# Mutating a nanobody against a DUF6194 protein

The target is a DUF6194 domain-containing protein from Actinomycetes.

Target sequence: MKADQVRTYIVERFPDLMVAENFGDIFFIYDPHGDLPPKRQMPFATIVVGDTYDSTSALATDGAFRLNIGLTKDTYLSLFGPVPTIRDENGVYATDYDYTVRDQLMPHPIYAGQHWACVVAPGVETFEALTPLLAEAYGFAARKDANWRARGRSGATGDNSGAVDGDPESR

Starting nanobody, numbered sequentially along the chain: EVQLVESGGGLVQPGGSLRLSCAASGGISSSYLMGWFRQAPGKEREFVAAILASSGTTAYADSVKGRFTISADNSKNTAYLQMNSLKPEDTAVYYCAKFTVRGSFDWGQGTLVTVSS

A model of the two together, with the target as the first chain:
């Protein structure tokens, strides 16, 4: 798969997105009304094309991309077991995974503690088989948005804006 | 060492139905991301459906949407593909795929579905 093919799949399949781009990186954010405040503009999936934010997957050496997906806790645990707890000096989780391997779905090297998974340069069959993960991540983002708006409409006492800023497992 | 075994293939007339099953053999069944692919003679293998059994979230190829239903029984480590309103174009070998903890998919050996009058 190429990064543009993955982007096209996501934007054609999942409505109501803000698609932000920065240095070739792509951030998919559920924003059904185009009105999310900046601190709530958290992606449910991202495409990273270089080593600008981290170098754990060695993307710059061959022009590969990494697809990152924000999973629910239950889904992450069912696929990978317990989240890693030990980080190296660069904040990368110390696991038995080789984060440079292509076409392999694995815990995110930095954000696995928030139940993020990733795949570097997925093949077509791998990408197609993981598309339920994208659908769940999108649906999870939509539920978080609906819950946030329901609290805002029901009164100020339920406002947890700092606690729900796009990754509920991290908070 | 885990093997996936597909069953339920066969010959069926156009408009008919079949139900495919995919069971893991060899004892290990921790993954809940499963899918079905198919390959007609002389063509590339193509996606049919996938399910995330933990939530029941599914995905389908456009060519089968509305006719095929993927489901899973976690207690039996089995995925199912209900195929309704079958067409001659659905003739293929159907392969089960299951996500492993090593981050790749294991593949079954396939089951033949023939849709012909």
């Amino acid at each position: 798969m190429k990064a543009d093919q993955v982007r096209t799949y996501i934007v054609e399949r999942f409505p109501d997105l803000m698609v932000a781009e920065n240095f070739g990186d792509i951030f998919f954010i559920y924003d059904p009304h185009g009105d999310l405040p900046p601190k709530r503009q958290m992606p449910f999936a991202t495409i990273v094309v270089g080593d600008t934010y981290d170098s754990t997957s060695a993307l710059a050496t061959d022009g590969a991309f990494r697809l990152n997906i924000g999973l629910t806790k239950d889904t992450y645990l069912s696929l990978f077991g317990p989240v890693p707890t030990i980080r190296d000096e660069n904040g990368v989780y110390a696991t038995d995974y080789d984060y440079t391997v292509r076409d392999q779905l694995m815990p995110h090297p930095i954000y696995a503690g928030q139940h993020w998974a990733c795949v570097v340069a997925p093949g077509v069959e791998t990408f197609e088989a993981l598309t339920p993960l994208l659908a769940e991540a999108y649906g999870f983002a939509a539920r978080k948005d609906a819950n946030w708006r329901a609290r805002g409409r029901s009164g100020a006492t339920g406002d947890n804006s700092g606690a729900v800023d796009g990754d509920p497992e991290s908070r | 060492e885990v093997q996936l075994v597909e069953s339920g293939g066969g010959l069926v007339q156009p408009g008919g139905s079949l139900r495919l099953s995919c069971a893991a053999s060899g004892g290990i069944s921790s993954s809940y991301l499963m899918g079905w692919f198919r390959q007609a003679p002389g063509k590339e293998r193509e996606f049919v459906a996938a399910i995330l059994a933990s939530s029941g979230t599914t995905a389908y190829a456009d060519s089968v949407k509305g006719r095929f239903t993927i489901s899973a029984d976690n207690s039996k480590n089995t995925a199912y593909l209900q195929m309704n309103s079958l067409k001659p174009e659905d003739t293929a070998v159907y392969y089960c795929a299951k996500f492993t903890v090593r981050g790749s998919f294991d593949w079954g050996q396939g089951t033949l579905v023939t849709v012909s009058s």

Every structure and binding change described here was predicted by computation, not observed in an experiment.

## CDR3 at the target's loops and helix

The first mutant combined V101->L and R102->Y, and its predicted binding was reduced relative to the starting nanobody, which served as the reference. Both positions lie in the binder's CDR3, where 101 made a backbone hydrogen bond to the target's Y97 and 102 made one to the target's Q104. Both bonds survived, so the contacts did not explain the loss. Neither mutation could be blamed individually, and both were dropped.

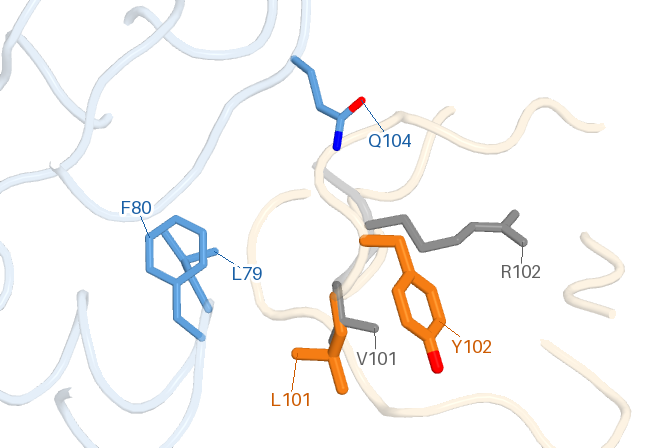
V101->L and R102->Y near the target's L79, F80 and Q104, with old side chains in gray, new ones in orange and target residues in blue. Each close-up shows one of several predicted models, with close polar atoms joined by dashes; the text goes by what most predictions agree on, which may be fewer bonds.

F105->W, further along CDR3, was predicted to make the nanobody bind much worse. The binder's F105 had packed against T126 and A129 on a target helix, whereas tryptophan kept A129 and lost T126. A plausible reading is that its double ring was too large to settle against this stretch of helix. The reference kept phenylalanine.

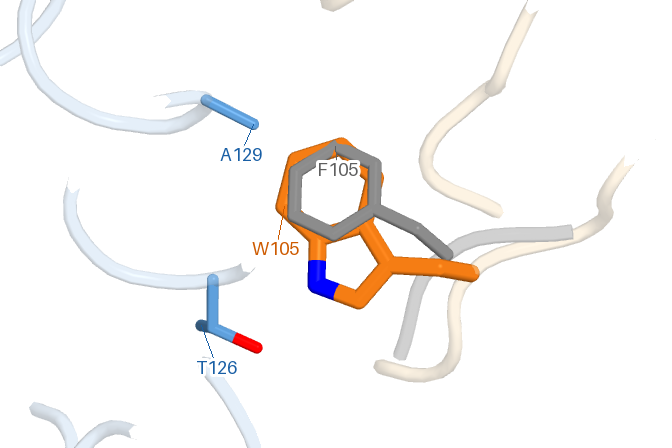
F105->W beside the target's T126 and A129.

## CDR1 and CDR2 against the helices

With Y32->N in CDR1 and I51->M in CDR2, the binder was expected to bind about as strongly as before. The binder's Y32 had rested against the target's S78, and asparagine preserved that contact while adding a hydrogen bond to the same serine. Isoleucine and methionine at 51 both only grazed the target's P132. The new bond brought the pair no net benefit, perhaps because polar groups give up bonds to water in order to bond with each other. Neither mutation was kept.

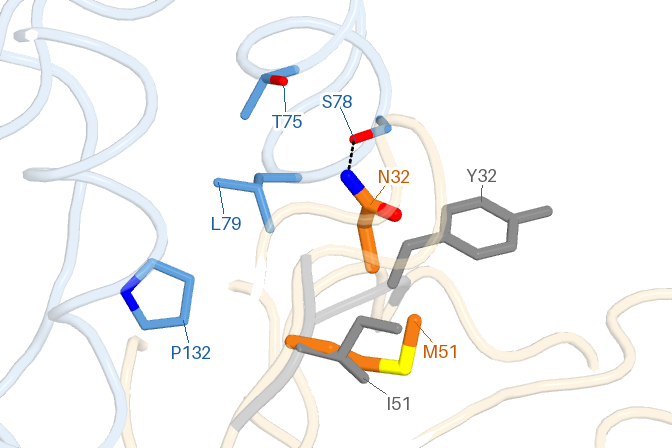
Y32->N and I51->M with the target's T75, S78, L79 and P132.

The verdict on L33->Y was far poorer predicted binding. In CDR1, the binder's L33 had packed against the target's P132 and L133, a hydrophobic patch on the helix that also carries A129. Tyrosine held on to P132 alone, and the nanobody adopted a different pose. This suggested that the site could not take a long, rigid ring without displacing the binder. Leucine stayed.

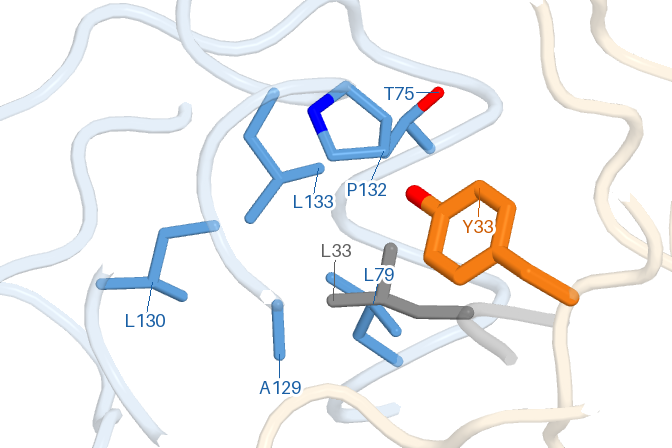
L33->Y among the target's T75, L79, A129, L130, P132 and L133.

The modelled effect of L52->F, in CDR2, was much weaker binding. The binder's L52 had bridged two target helices, touching T75 on one and L133 and E136 on the other. Phenylalanine retained all of these and also reached the target's L79, but contacts shifted elsewhere.

The binder's F99 left the target's L79 and F80 and met T126, while the binder's V101 moved onto L79 and F80. Framework residue F37 lost the target's A129. The ring may have gained its extra contact at the expense of the surrounding fit, and the mutation was discarded.

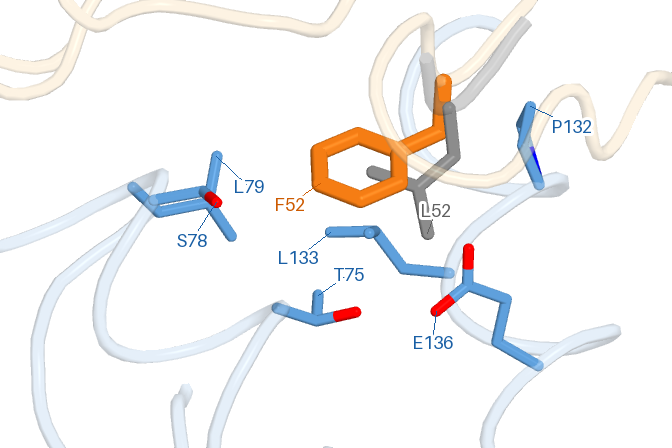
L52->F with the target's T75, S78, L79, P132, L133 and E136.

The I28->D mutant was predicted to bind about as strongly as the reference. Neither residue at this CDR1 position made a stable contact with the target, which probably explains why replacing a hydrophobic side chain with a charged one mattered so little. It was not carried forward.

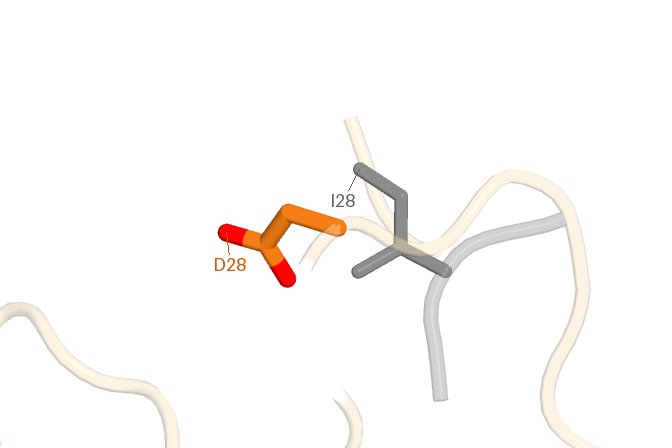
I28->D, with no target residue close enough to be drawn.

Following Y32->G, predicted binding was enhanced. Where the binder's tyrosine had packed against the target's S78, glycine only brushed S78 and L79, so the gain did not come from new contacts at this position.

Glycine has no side chain and allows backbone angles that other residues resist, which may have let CDR1 sit more comfortably. That would fit the earlier mutant containing asparagine, which still pressed on S78 and brought no improvement. The glycine mutant became the reference.

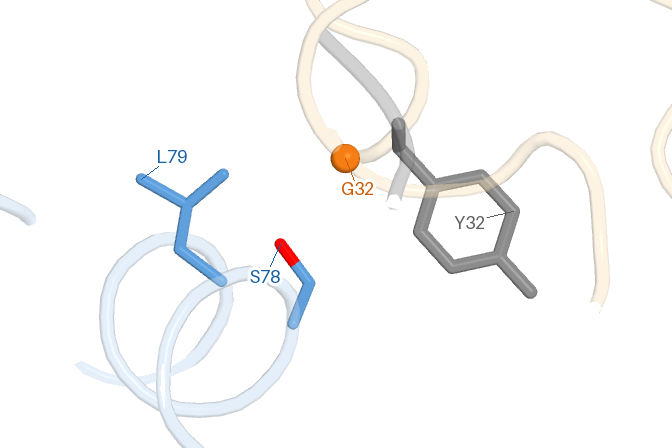
Y32->G next to the target's S78 and L79.

## The CDR2 and CDR3 edges

In the model, S104->R made the nanobody bind much as it had before. The binder's S104, in CDR3, had hardly reached the target's loop residue Q104, and the longer arginine packed against it. A flexible side chain lying against a polar loop residue probably adds little, and the reference kept serine.

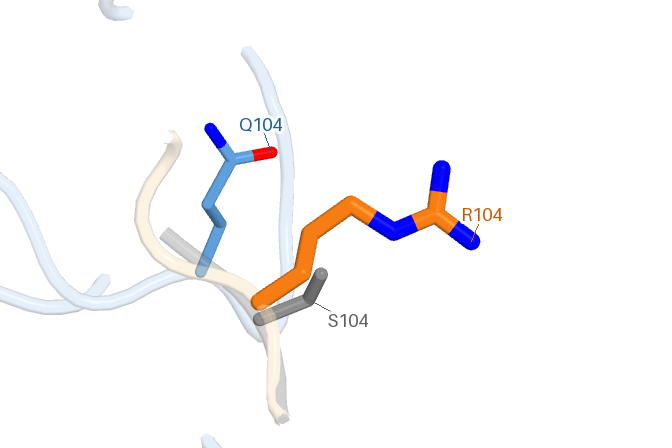
The binder's S104->R beside the target's Q104.

With S54->I and V101->R together, the binder was predicted to bind more strongly. In CDR2, the binder's S54 had hydrogen-bonded to the target's T75. Isoleucine gave up that bond and packed against D74 and S78 on the same helix. In CDR3, arginine at 101 kept the backbone hydrogen bond to the target's Y97 and added packing against the target's F80.

Both changes made chemical sense: isoleucine can cover the carbon atoms of polar residues, and arginine's long side chain can lie against an aromatic ring. Neither was tried alone, so the credit belonged to the pair, and both entered the reference.

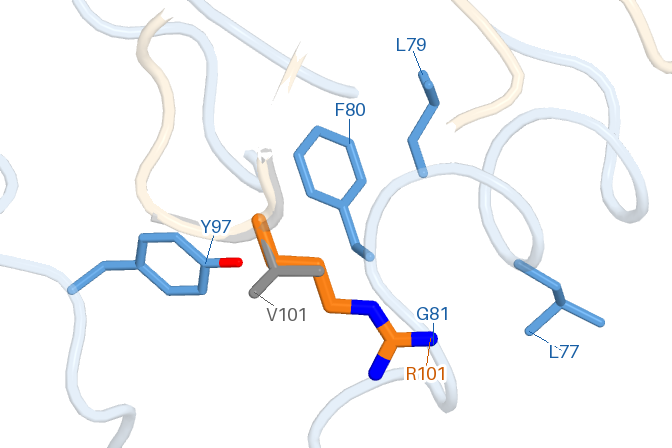
V101->R with the target's L77, L79, F80, G81 and Y97.

## The hydrophobic patch around the target's L133

For L33->F, the result was far poorer predicted binding. In the current reference, the binder's L33 packed against the target's L130, P132 and L133. Phenylalanine kept these and added L79 and A129. Meanwhile, the binder's A50 lost the target's A129, its F47 picked that residue up, and its I54 came away from the target's D74.

Tyrosine had also fared badly here, and phenylalanine lacks its hydroxyl, so the bulk and shape of the ring were the likelier problem. Touching more of the target did not amount to a better fit, and leucine stayed.

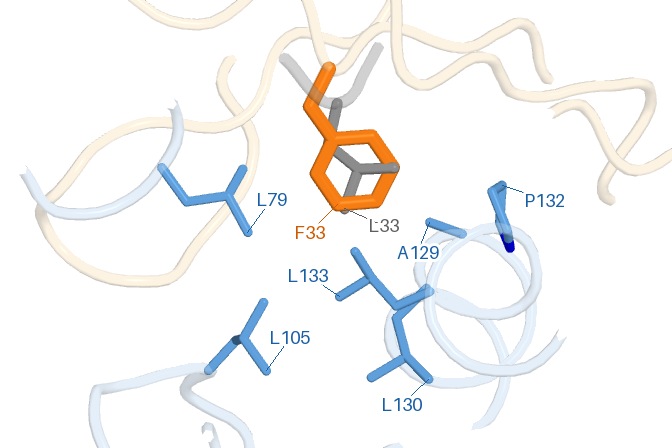
L33->F among the target's L79, L105, A129, L130, P132 and L133.

## CDR3 along the target's loops and E125 helix

S104->R was tried again on the updated reference, and its likely effect was binding neither stronger nor weaker. The binder's serine had been in marginal contact with the target's Q104, and this time arginine merely skimmed the target's loop from V101 to Q104. Having made little difference in either background, the mutation was again left out.

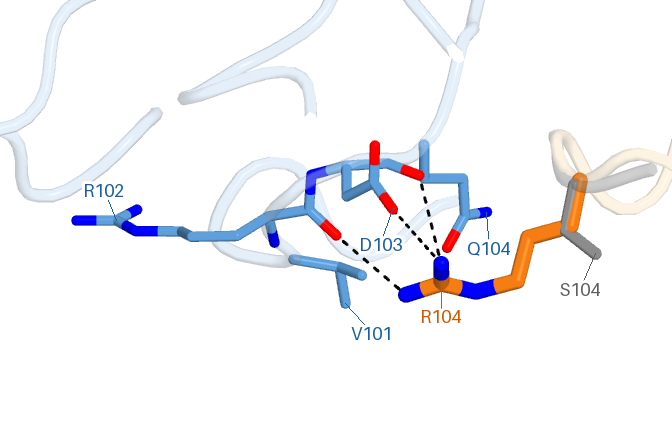
The binder's S104->R near the target's V101, R102, D103 and Q104.

The F105->L mutant was predicted to bind more strongly than the reference. Phenylalanine at the binder's position 105 had packed against the target's T126 and A129, while leucine packed against E125 and A129. The binder's F99 also changed partners, leaving the target's L79 and F80 for T126, A129 and L130.

The smaller side chain may have made room for F99 against this helix. Size offered a consistent reading of the position, since tryptophan was much worse than phenylalanine and leucine was better. Tryptophan and leucine both lost T126, so that contact alone could not account for the outcomes. F105->L joined the reference.

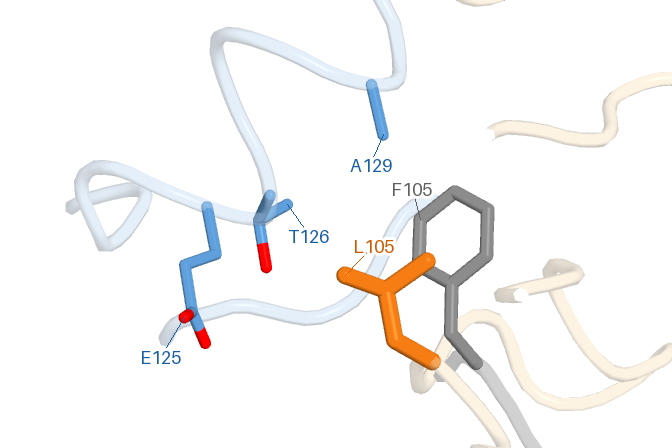
The binder's F105->L with the target's E125, T126 and A129.

Following R102->N, predicted binding was essentially unaltered. By now the binder's R102 no longer made its early backbone hydrogen bond to the target's Q104, and it only brushed the target's D96, Y97, Q104 and L105. Asparagine kept these faint contacts except for D96. The positive charge seemed to contribute little despite the nearby aspartate, and the reference was unchanged.

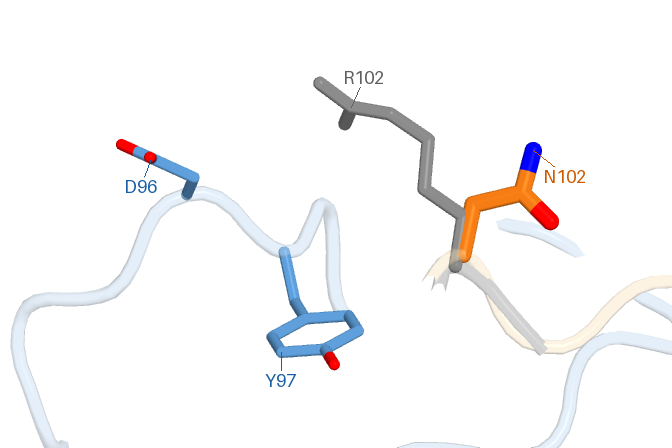
The binder's R102->N near the target's D96 and Y97.

R102->K was computed to make the nanobody bind no differently to any clear degree. Lysine preserved the charge but, like asparagine, lost the slight contact with the target's D96 and stayed loosely beside its Y97, Q104 and L105. The position appeared tolerant of different polar side chains, and arginine remained.

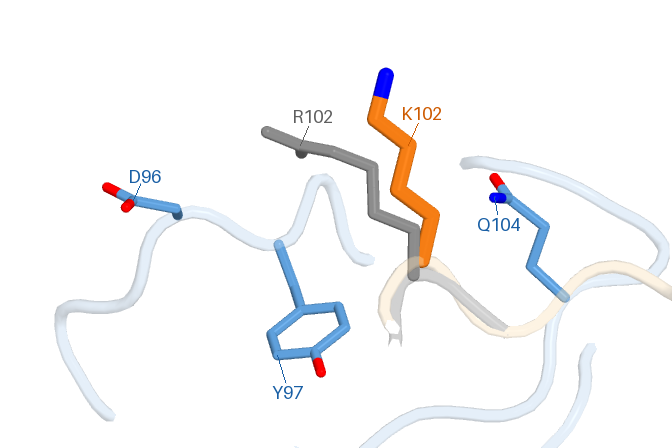
The binder's R102->K near the target's D96, Y97 and Q104.

After R101->K, the binder was expected to bind about as strongly as before. In this reference, the only steady contact of the binder's R101 was its backbone hydrogen bond to the target's Y97, and lysine made the same bond. A backbone interaction can often survive an exchange of side chains, which probably made this conservative swap neutral. It was not adopted.

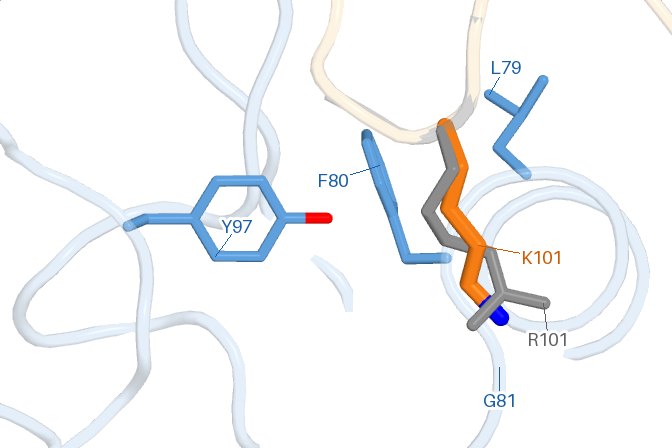
The binder's R101->K with the target's L79, F80, G81 and Y97.

## What this target wants from a binder

The best design carried Y32->G, S54->I, V101->R and F105->L. It was predicted to bind far better than the starting nanobody, and its interface was modelled with confidence.

Final sequence: EVQLVESGGGLVQPGGSLRLSCAASGGISSSGLMGWFRQAPGKEREFVAAILAISGTTAYADSVKGRFTISADNSKNTAYLQMNSLKPEDTAVYYCAKFTRRGSLDWGQGTLVTVSS

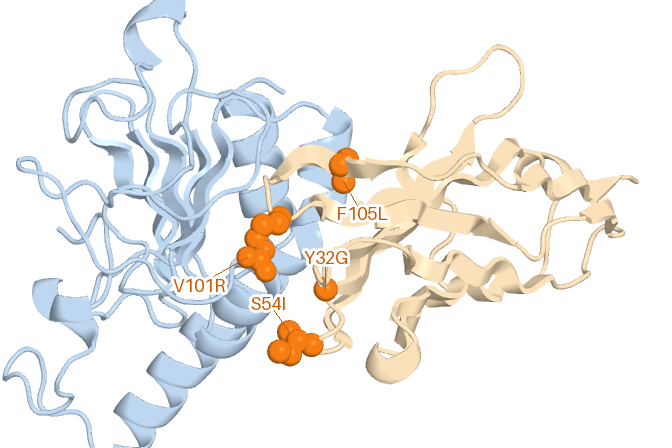
The whole final complex, with the target in pale blue, the binder in pale orange and side chains that differ from the start as orange spheres.

The predictions favor a close, largely hydrophobic fit along the target helix from E125 to E136. The binder's L33 covered the target's L130, P132 and L133, its L52 bridged T75, L133 and E136, and its L105 and F99 shared the surface around A129. Leucine was the best residue tried at binder positions 33, 52 and 105.

Several unmutated binder residues completed this face, though their preferences went untested. F37, F47, A50, T57, A59 and W107 packed along the helix, R45 formed a salt bridge with the target's E125, and S55 hydrogen-bonded to the target's E136. The binder's K65 sat near the target's R13, a like-charge pairing that was also never probed.

Around the edges, the predictions favor glycine at binder position 32, and isoleucine at 54 paired with arginine at 101, where lysine served about equally well. CDR3 held the target's loops through backbone hydrogen bonds, from binder position 101 to the target's Y97 and from the binder's G103 to the target's L105. Single changes at binder positions 28, 102 and 104 made little difference, although leucine at 101 combined with tyrosine at 102 was unfavorable.

Above all, the predictions argue against extra aromatic bulk where the binder meets the helices: tyrosine or phenylalanine at 33, phenylalanine at 52 and tryptophan at 105. Even when a larger ring reached more of the target, the surrounding contacts shifted and predicted binding fell sharply.